# An antibody Fv against a DUF1641 domain-containing protein

The methionine at the very N-terminus of the target, a DUF1641 domain-containing protein, was the most distinctive residue of this site. It sat in a loop ahead of a largely helical surface, and both chains of the antibody reached it.

Target sequence: MAAHDIEKMWENLLKEDIGSRVQIIQEIHELILAGEIEVAKGMLRTLIKVTCGYPAISDEVGRNSKSIMRMLSPDVDPGVKAFMAVVRAAERQSEKAAAQAKIH

Starting Fv: VH: QVQLVQSGAEVKKPGSSVKVSCKASGYTFVLYFIEWVRQAPGQGLEWMGIIDPKTGKTDYNQRFKGRVTITADESTSTAYMELSSLRSEDTAVYYCARYSPVDLALGQLWGQGTLVTVSS VL: DIVMTQTPLSLSVTPGQPASISCRSSQSLVDSYGRTYLHWYLQKPGQSPQLLIYEASKRASGVPDRFSGSGSGTDFTLKISRVEAEDVGVYYCMQDFSSTYTFGQGTKLEIK

Predicted starting complex, target first:
Amino acid sequence: MAAHDIEKMWENLLKEDIGSRVQIIQEIHELILAGEIEVAKGMLRTLIKVTCGYPAISDEVGRNSKSIMRMLSPDVDPGVKAFMAVVRAAERQSEKAAAQAKIH
Amino acid sequence: QVQLVQSGAEVKKPGSSVKVSCKASGYTFVLYFIEWVRQAPGQGLEWMGIIDPKTGKTDYNQRFKGRVTITADESTSTAYMELSSLRSEDTAVYYCARYSPVDLALGQLWGQGTLVTVSS
Amino acid sequence: DIVMTQTPLSLSVTPGQPASISCRSSQSLVDSYGRTYLHWYLQKPGQSPQLLIYEASKRASGVPDRFSGSGSGTDFTLKISRVEAEDVGVYYCMQDFSSTYTFGQGTKLEIK
Repeated sequence: MAAHDIEKMWENLLKEDIGSRVQIIQEIHELILAGEIEVAKGMLRTLIKVTCGYPAISDEVGRNSKSIMRMLSPDVDPGVKAFMAVVRAAERQSEKAAAQAKIH
Repeated sequence: QVQLVQSGAEVKKPGSSVKVSCKASGYTFVLYFIEWVRQAPGQGLEWMGIIDPKTGKTDYNQRFKGRVTITADESTSTAYMELSSLRSEDTAVYYCARYSPVDLALGQLWGQGTLVTVSS
Repeated sequence: DIVMTQTPLSLSVTPGQPASISCRSSQSLVDSYGRTYLHWYLQKPGQSPQLLIYEASKRASGVPDRFSGSGSGTDFTLKISRVEAEDVGVYYCMQDFSSTYTFGQGTKLEIK
């Protein structure tokens, strides 16, 4: 499995499996608590990119998409309050998607 | 604590098999890949293969084709590497490493290594 | 298989002096999106390998800024701006561009 194939497999999982979005959110929380912030940022970037998109997060947290992308960039040390607001917004978007899937 | 803990050192006869375990803790096991890398005494690193624990899908270095089997047990958060038809040149330290699908780098988290000695 | 060739294989450096290690791949490690699949590891004496640099130039978490990586295509360089005693060990480049991952031969760094 070449590295780009692994990344693509992961993106497709998040696009197509709502249960996996919930599981990834839980992992992001555990990574943050373990101090593995760069891995958590990477998972969060991928989740946002392939699900709700940055505009949805931007609307919810009140920061423009470019600012959110910069916050999540490798080696950027964001403020805890701002970072966690993005994490919570991604979680709510995944919960909203799960609720919509149940209705249909 | 996030860690990979491997089984203890082994001494084996040529022609036998060895199975090394790699127990993961402190993270969600099926969300990461596990790779195996070995190092013969005084030599460099040699990649053996990779497993996706969620699906059981594997890929192996062609040098080991037919002799290496990598498996994962989600219920115990443990990966295994089994090397069969052992030869003296298989004497090495065997490492497991966590491969993050996000950063696409081999192993930010490594096991402590398992020495396997093959001698008659 | 992609062959990874490191030079030099051994390097002896006075503390505080710079060091440079080269890695050449037998084919390009850059995908069509411009992403580079070249990584650097350090194995300190008696330890497991540890990631230093990923994607040619990105420092792993906790790696001092005296380590830097550069290069593209098939030619890559790891630089240490000021070598310290804790930097001793064997440095490996590695590629995960293909389905069979390969390492360079290693470069042993010693303090003289």

All structures and binding effects described here came from computational prediction, and none was measured. Numbering is sequential along each chain. Binder residues carry a VH or VL prefix, and unprefixed residues belong to the target.

In the starting model, CDR-H2 and CDR-L3 converged on Met1, CDR-H3 lay against Ile6 and Trp10, and CDR-H1 hydrogen-bonded to Glu27. Each variant was built on, and compared with, the best design at that point, called the template.

## 1. VH Asp52 to Gln

VH Asp52, in CDR-H2, only grazed Met1 and Met9. Checked in silico, the mutation to Gln looked like an upgrade, and it entered the template. The glutamine rested against Met9, as did VH Phe33 and VH Lys57. A longer, neutral side chain probably suited the nonpolar methionine better than a carboxylate.

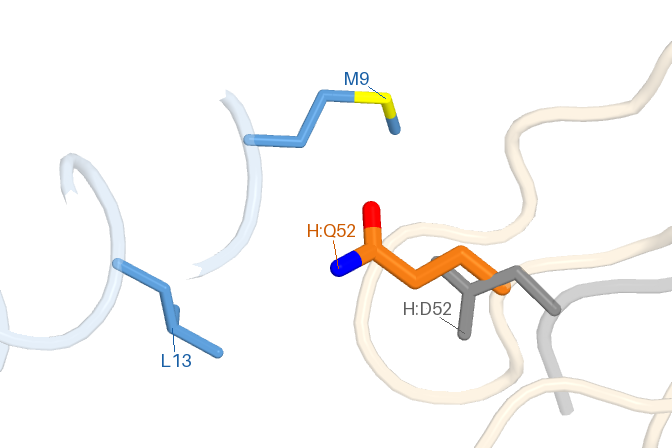
VH Asp52 to Gln beside Met9 and Leu13, with the old side chain in gray, the new one in orange and target residues in blue. Throughout, dashed lines are the polar contacts of just the one model drawn; only those that persist from model to model count as bonds in the text.

## 2. VL Tyr101 to His

VL Tyr101, in CDR-L3, hydrogen-bonded to the Met1 backbone. The His variant was predicted to associate less readily than the template and was set aside. Histidine only brushed Met1 and Ile6, although VH Gln52 gained a bond to the Met9 backbone and VH Pro101 met Glu7. In this background, the shorter ring apparently could not keep the Met1 bond.

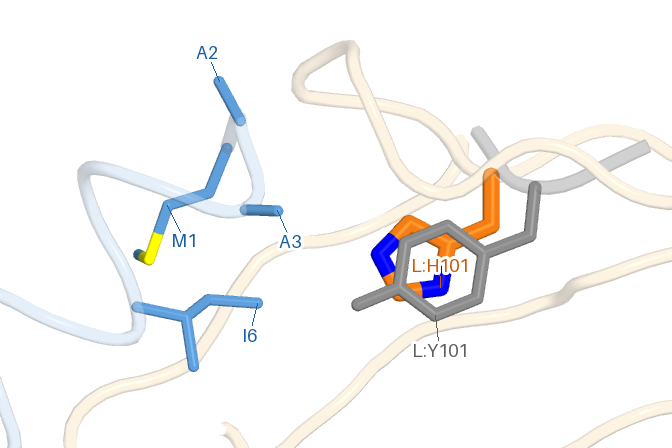
VL Tyr101 to His, with Met1, Ala2, Ala3 and Ile6.

## 3. VH Asp103 to Thr and VH Leu104 to Met

Within CDR-H3, VH Asp103 skimmed Glu38 and VH Leu104 lay against Ala3. The computed binding verdict on the pair was steady, so the template stood. Threonine reached Val39, methionine held no lasting contact, and VH Pro101 traded Trp10 for Glu7. The gains and losses may have cancelled.

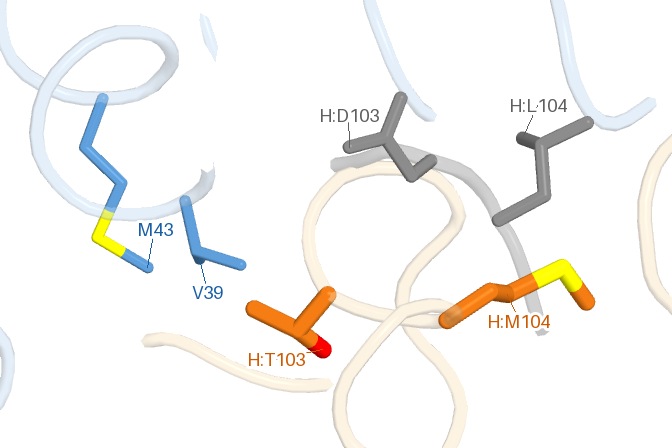
VH Asp103 to Thr and VH Leu104 to Met near Val39 and Met43, with the old binder laid onto the new pose.

## 4. VH Tyr32 to Gly and VH Leu106 to Ile

VH Tyr32, in CDR-H1, hydrogen-bonded to Glu27 and pressed against it and Met43. VH Leu106, in CDR-H3, touched Val39. In silico, this variant looked like a large downgrade and was dropped.

Neither new residue kept a stable contact. VH Leu31 lost Glu27, while VH Tyr27 settled against Glu27 and the target's Leu31. Removing a ring that supplied both packing and a hydrogen bond was the likeliest cause, but the mutations were not tested apart.

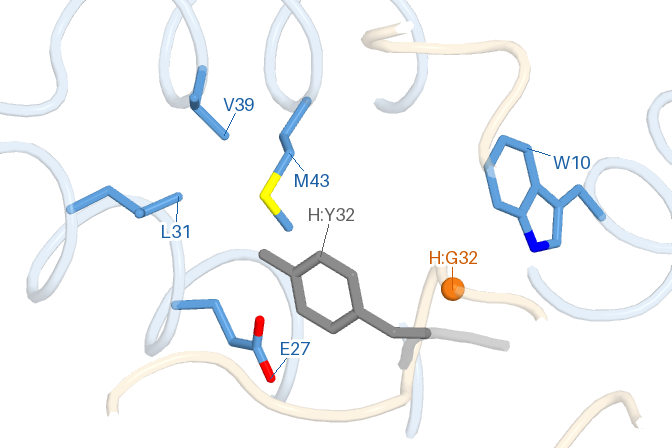
VH Tyr32 to Gly, with target residues Trp10, Glu27, Leu31, Val39 and Met43.

## 5. VH Asp103 to His and VL Ser99 to Leu

VH Asp103 made only glancing contact with Glu38, and VL Ser99, in CDR-L3, sat against Met1. The variant was expected to bind less readily than the template and was not kept. Histidine found no steady partner, leucine stayed on Met1, and VL Asp96 lost its packing against Ala3. The bulkier leucine may have disturbed CDR-L3, though either mutation could have been responsible.

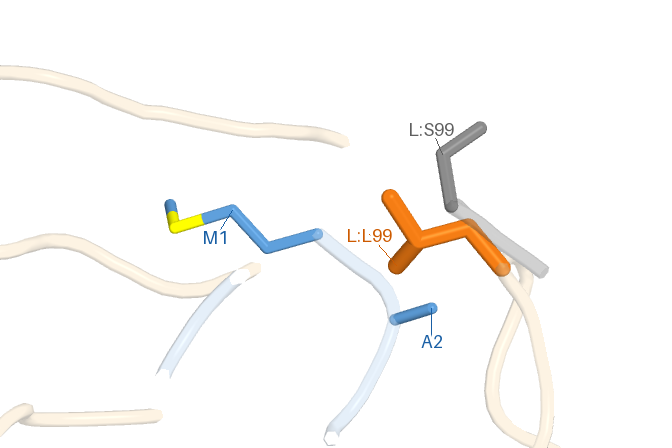
VL Ser99 to Leu next to Met1 and Ala2.

## 6. VH Ser100 to Trp and VL Ser98 to Glu

VH Ser100, in CDR-H3, had no regular target contact, and VL Ser98, in CDR-L3, just reached Ala2. Predicted binding worsened greatly, and the template was retained.

Tryptophan lay against Trp10 and Met43, glutamate remained marginal at Ala2, and VH Pro101 picked up Glu7. These added contacts did not explain the loss. Strain from the large ring and an unpaired new charge were both possible causes.

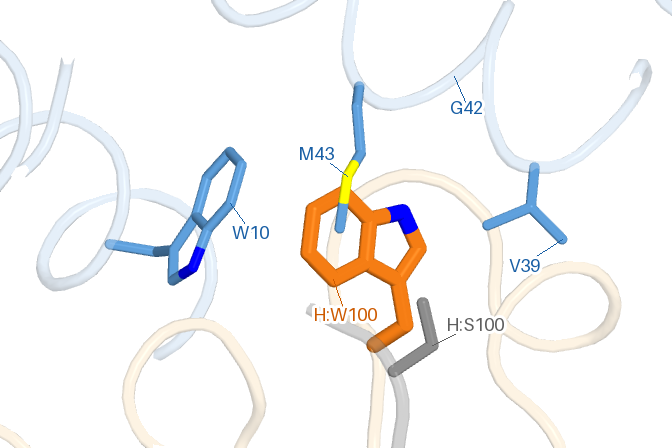
VH Ser100 to Trp among Trp10, Val39, Gly42 and Met43.

## 7. VL Tyr33 to Lys and VL Tyr101 to His

VL Tyr33, in CDR-L1, made no consistent contact, while VL Tyr101 bonded to the Met1 backbone. The computational check pointed to an upgrade, and both mutations were carried forward.

Here histidine kept the Met1 bond, and VL Ser99 added a backbone-to-backbone bond with Met1. Since histidine alone had fared worse in variant 2, the lysine made the difference in this pairing, despite having no steady contact itself. It may have acted through loop position or attraction to nearby Glu7.

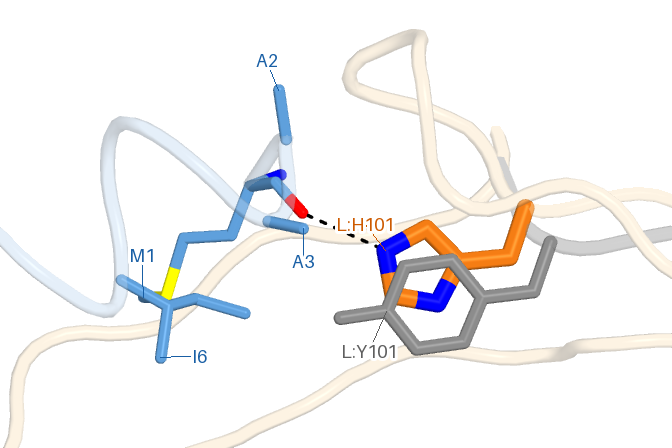
VL Tyr101 to His beside Met1, Ala2, Ala3 and Ile6.

## 8. VL Tyr37 to Leu

VL Tyr37, in CDR-L1, covered Ala3. The Leu variant was modelled to associate about as readily as the template, which stayed unchanged. Leucine still met Ala3, VL Asp96 lost its packing there, and VL Lys33 formed a salt bridge with Glu7. The small alanine seemed not to require an aromatic partner.

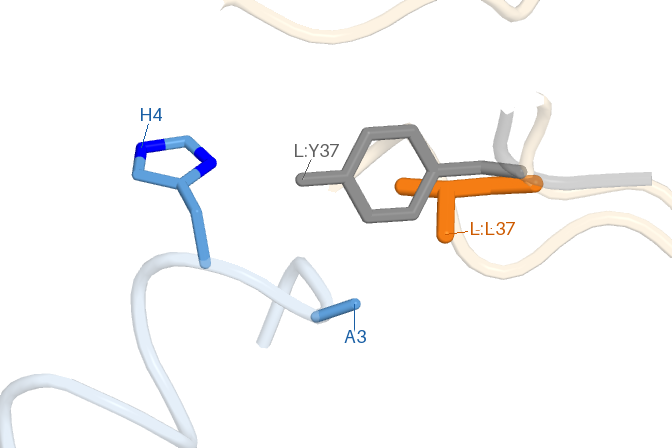
VL Tyr37 to Leu, with Ala3 and His4.

## 9. VH Asp59 to Val and VL Ser98 to Tyr

VH Asp59, in CDR-H2, touched Met1 and hydrogen-bonded to its backbone, while VL Ser98 skirted Met1 and Ala2. The predicted verdict was worsened binding, so neither mutation was kept.

Valine lost touch with the target, and tyrosine spread over Met1, Ala2 and Ala3. VH Phe33 and VH Ile50 left Met1, the latter for Ile6, and VL Tyr37 moved from Ala3 to His4. The new contacts, including a bond from VH Gln52 to the Met9 backbone, probably did not repay the loosened VH hold on Met1.

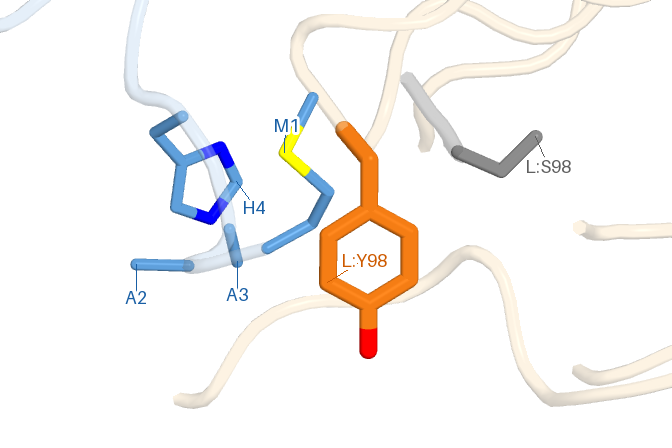
VL Ser98 to Tyr alongside Met1, Ala2, Ala3 and His4.

## 10. VH Asp103 to Leu and VH Gln108 to Asp

Neither of these CDR-H3 residues contacted the target consistently in the template. Checked in silico, the pair looked like a large upgrade, and the variant became the template.

Leucine only grazed Val39, and the new aspartate had no stable partner. Elsewhere, VH Val102 took over Val39 from VH Leu106, VH Leu104 met Ala3, and VH Ile50 met Ile6. Moving the negative charge along the loop may have seated it better on the nonpolar surface. Neither mutation could be credited alone, and replacing VH Asp103 had brought no gain in variants 3 and 5.

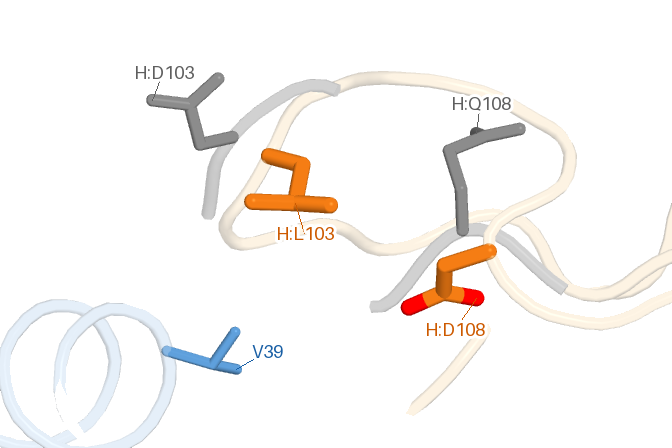
VH Asp103 to Leu and VH Gln108 to Asp, with Val39.

## 11. VL Tyr37 to Gly

VL Tyr37 still rested on Ala3. The Gly variant was predicted to bind about as readily as the template and was not adopted. Glycine lost that contact, and VH Leu104 and VL Asp96 also stopped packing against Ala3. A new salt bridge from VL Lys33 to Glu7 may have compensated, or the Ala3 packing may have been worth little.

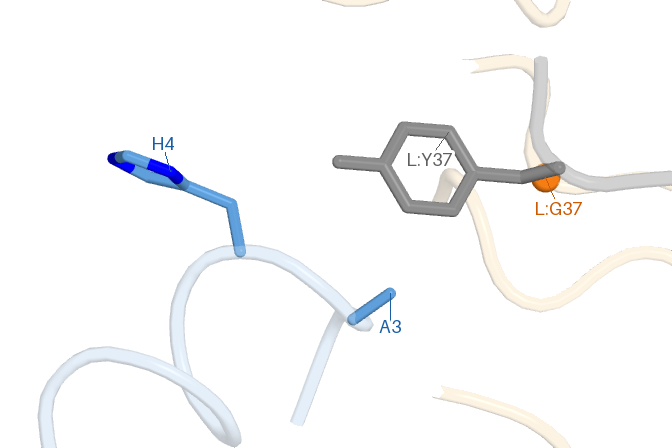
VL Tyr37 to Gly near Ala3 and His4.

## 12. VH Phe33 to Ser

VH Phe33, in CDR-H1, nestled among Met1, Ile6 and Met9. With serine in its place, computed binding worsened, and the phenylalanine stayed. Serine scarcely reached Ile6 and Met9, while VH Val102 lost Trp10 and VH Leu104 lost Ala3. A small polar group presumably left this hydrophobic cluster underfilled.

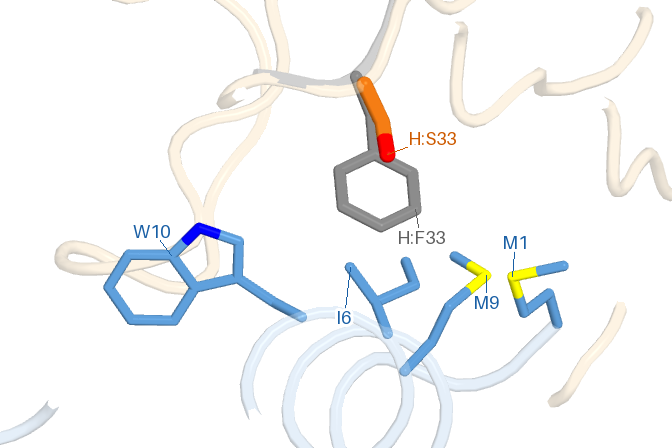
VH Phe33 to Ser, with Met1, Ile6, Met9 and Trp10.

## 13. VL Tyr37 to Trp

This mutation enlarged the VL Tyr37 ring that lay over Ala3. In silico it looked like a wash, and the template stood. Tryptophan kept the contact, VH Leu104 shifted from Ala3 to Ile6, and VL Asp96 lost its Ala3 packing. Together with leucine and glycine, this suggested that side-chain size mattered little here.

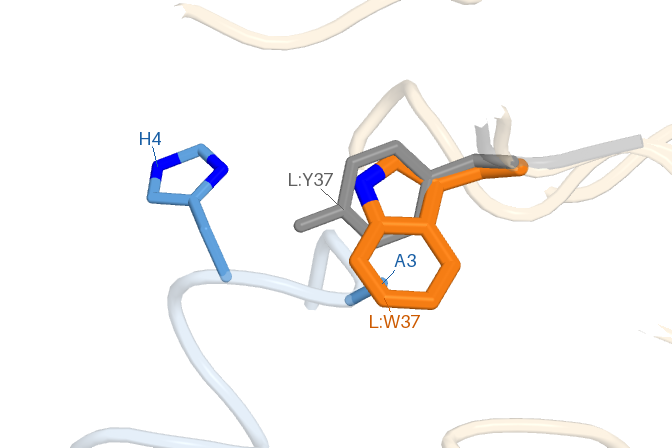
VL Tyr37 to Trp beside Ala3 and His4.

## 14. VH Tyr32 to Asn and VH Phe33 to His

VH Tyr32 engaged Glu27 and Met43, and VH Phe33 lay on Met1, Ile6 and Met9. The double variant was predicted to associate far less readily than the template and was discarded.

Asparagine held no lasting contact, and histidine kept only Ile6. VH Thr28 lost its packing against Glu27, VH Ile50 lost Ile6, and VH Pro101 left Trp10 for Ala3, Ile6 and Glu7. As variants 4 and 12 also suggested, smaller, less hydrophobic residues probably could not span these surfaces.

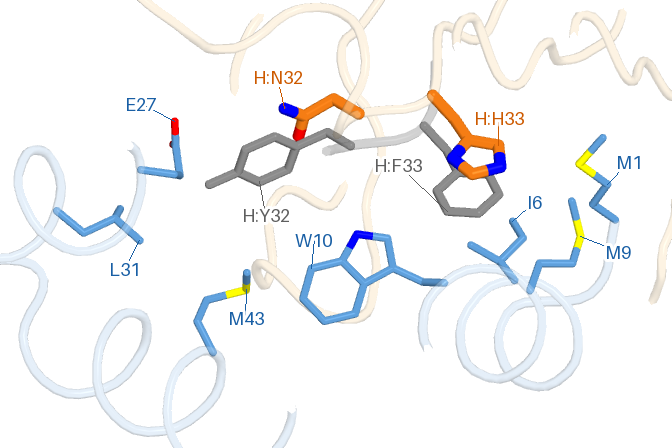
VH Tyr32 to Asn and VH Phe33 to His, with target residues including Met1, Ile6, Met9, Glu27 and Met43.

## 15. VH Gln52 to Met and VL His101 to Tyr

VH Gln52 leaned on Met9, and VL His101 bonded to the Met1 backbone. The modelled verdict was weaker binding, leaving the template in place.

Methionine touched Met9 and Leu13, tyrosine kept the Met1 bond, and VH Leu103 closed on Val39. However, VH Phe33 lost Met9, VH Ile50 lost Ile6, and VL Ser99 lost its backbone bond to Met1. These neighboring losses may have dominated, though each mutation's share was unresolved.

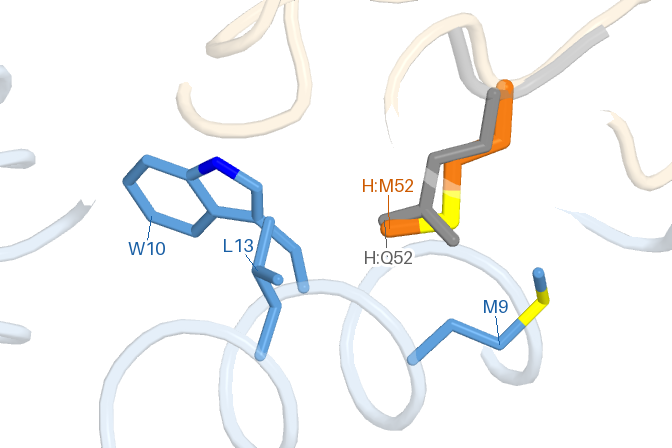
VH Gln52 to Met near Met9, Trp10 and Leu13.

## 16. VH Gly26 to Ala and VL Ser99 to Asn

VH Gly26, in CDR-H1, had no steady partner, while VL Ser99 touched Met1 and shared a backbone bond with it. Checked computationally, the pair looked neutral and was not carried forward. Alanine likewise found no partner. Asparagine kept the backbone bond and exchanged the packing for hydrogen bonds to the Met1 and Ala2 backbones, which perhaps only replaced bonds to water.

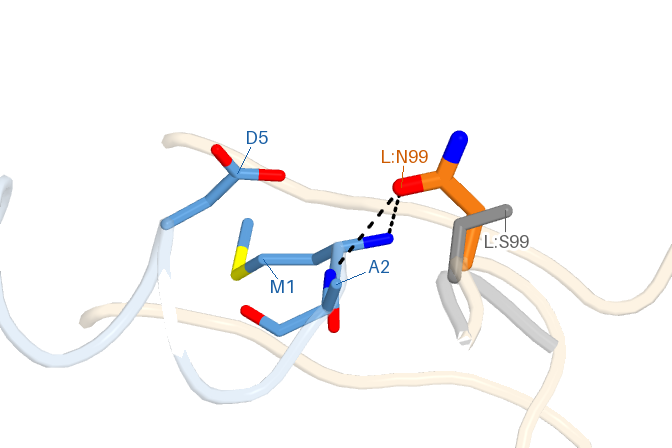
VL Ser99 to Asn, with Met1, Ala2 and Asp5.

## 17. VH Gly26 to Arg and VH Tyr99 to Asn

VH Gly26 lacked a stable contact, and VH Tyr99, in CDR-H3, pressed against Ile6. This variant was expected to associate less readily than the template and was dropped.

Arginine stayed unengaged, while asparagine retained Ile6 and hydrogen-bonded to Trp10. The pose shifted, bringing new contacts such as a salt bridge from VH Lys57 to Glu16, but breaking backbone bonds from VH Thr28 to Glu27 and from VH Leu31 to Trp10. Unseating CDR-H1 was a plausible cause, and either mutation could have triggered it.

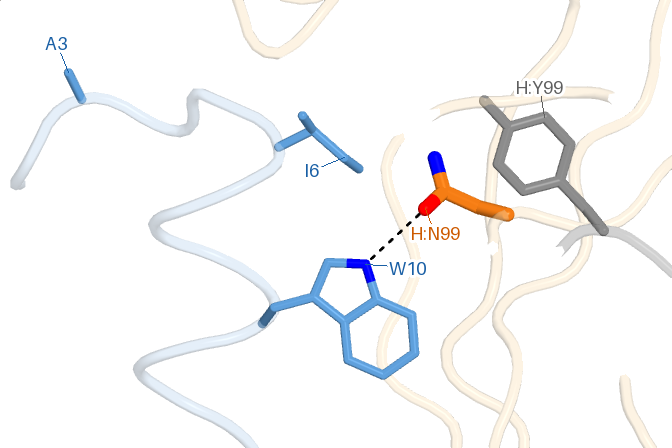
VH Tyr99 to Asn among Ala3, Ile6 and Trp10.

## The best design

Variant 10 ranked highest, with predicted binding far better than that of the starting Fv. It carried VH Asp52 to Gln, VH Asp103 to Leu, VH Gln108 to Asp, VL Tyr33 to Lys and VL Tyr101 to His, and its interface was modelled with confidence.

Final Fv: VH: QVQLVQSGAEVKKPGSSVKVSCKASGYTFVLYFIEWVRQAPGQGLEWMGIIQPKTGKTDYNQRFKGRVTITADESTSTAYMELSSLRSEDTAVYYCARYSPVLLALGDLWGQGTLVTVSS VL: DIVMTQTPLSLSVTPGQPASISCRSSQSLVDSKGRTYLHWYLQKPGQSPQLLIYEASKRASGVPDRFSGSGSGTDFTLKISRVEAEDVGVYYCMQDFSSTHTFGQGTKLEIK

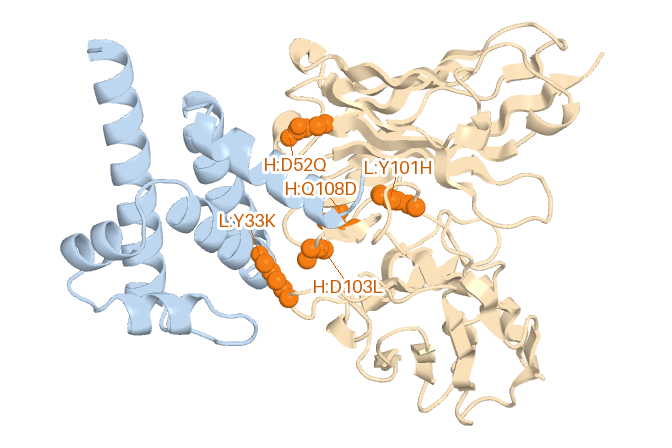
The whole final complex, with the target in pale blue, the binder in pale orange and side chains that differ from the start as orange spheres.

## What the predictions favored

The predictions favored large aromatic residues in CDR-H1: VH Tyr32 to bond with Glu27 and cover Met43, and VH Phe33 to fill the space among Met1, Ile6 and Met9. Beside Met9, neutral VH Gln52 was preferred to aspartate.

The target's N-terminal backbone was best held by hydrogen bonds, from VH Asp59, VL Ser99 and VL His101 to Met1 and from VL Asp96 to Ala3. The histidine was favored only alongside VL Lys33, and VL Arg35 supplied a countercharge for Glu7. In CDR-H3, the preferred face was largely nonpolar, with VH Tyr99 on Ile6, VH Pro101 and VH Val102 on Trp10, and VH Leu103 near Val39, introduced together with VH Asp108.

VL Tyr37 tolerated anything tried, from glycine to tryptophan, without predicted gain. The changes to avoid were shrinking the CDR-H1 aromatics and giving up hydrogen bonds to Met1. Larger residues in place of VH Ser100 or VL Ser98, and leucine for VL Ser99, were also disfavored, though only tested in pairs. Added contacts alone did not reliably improve predicted binding.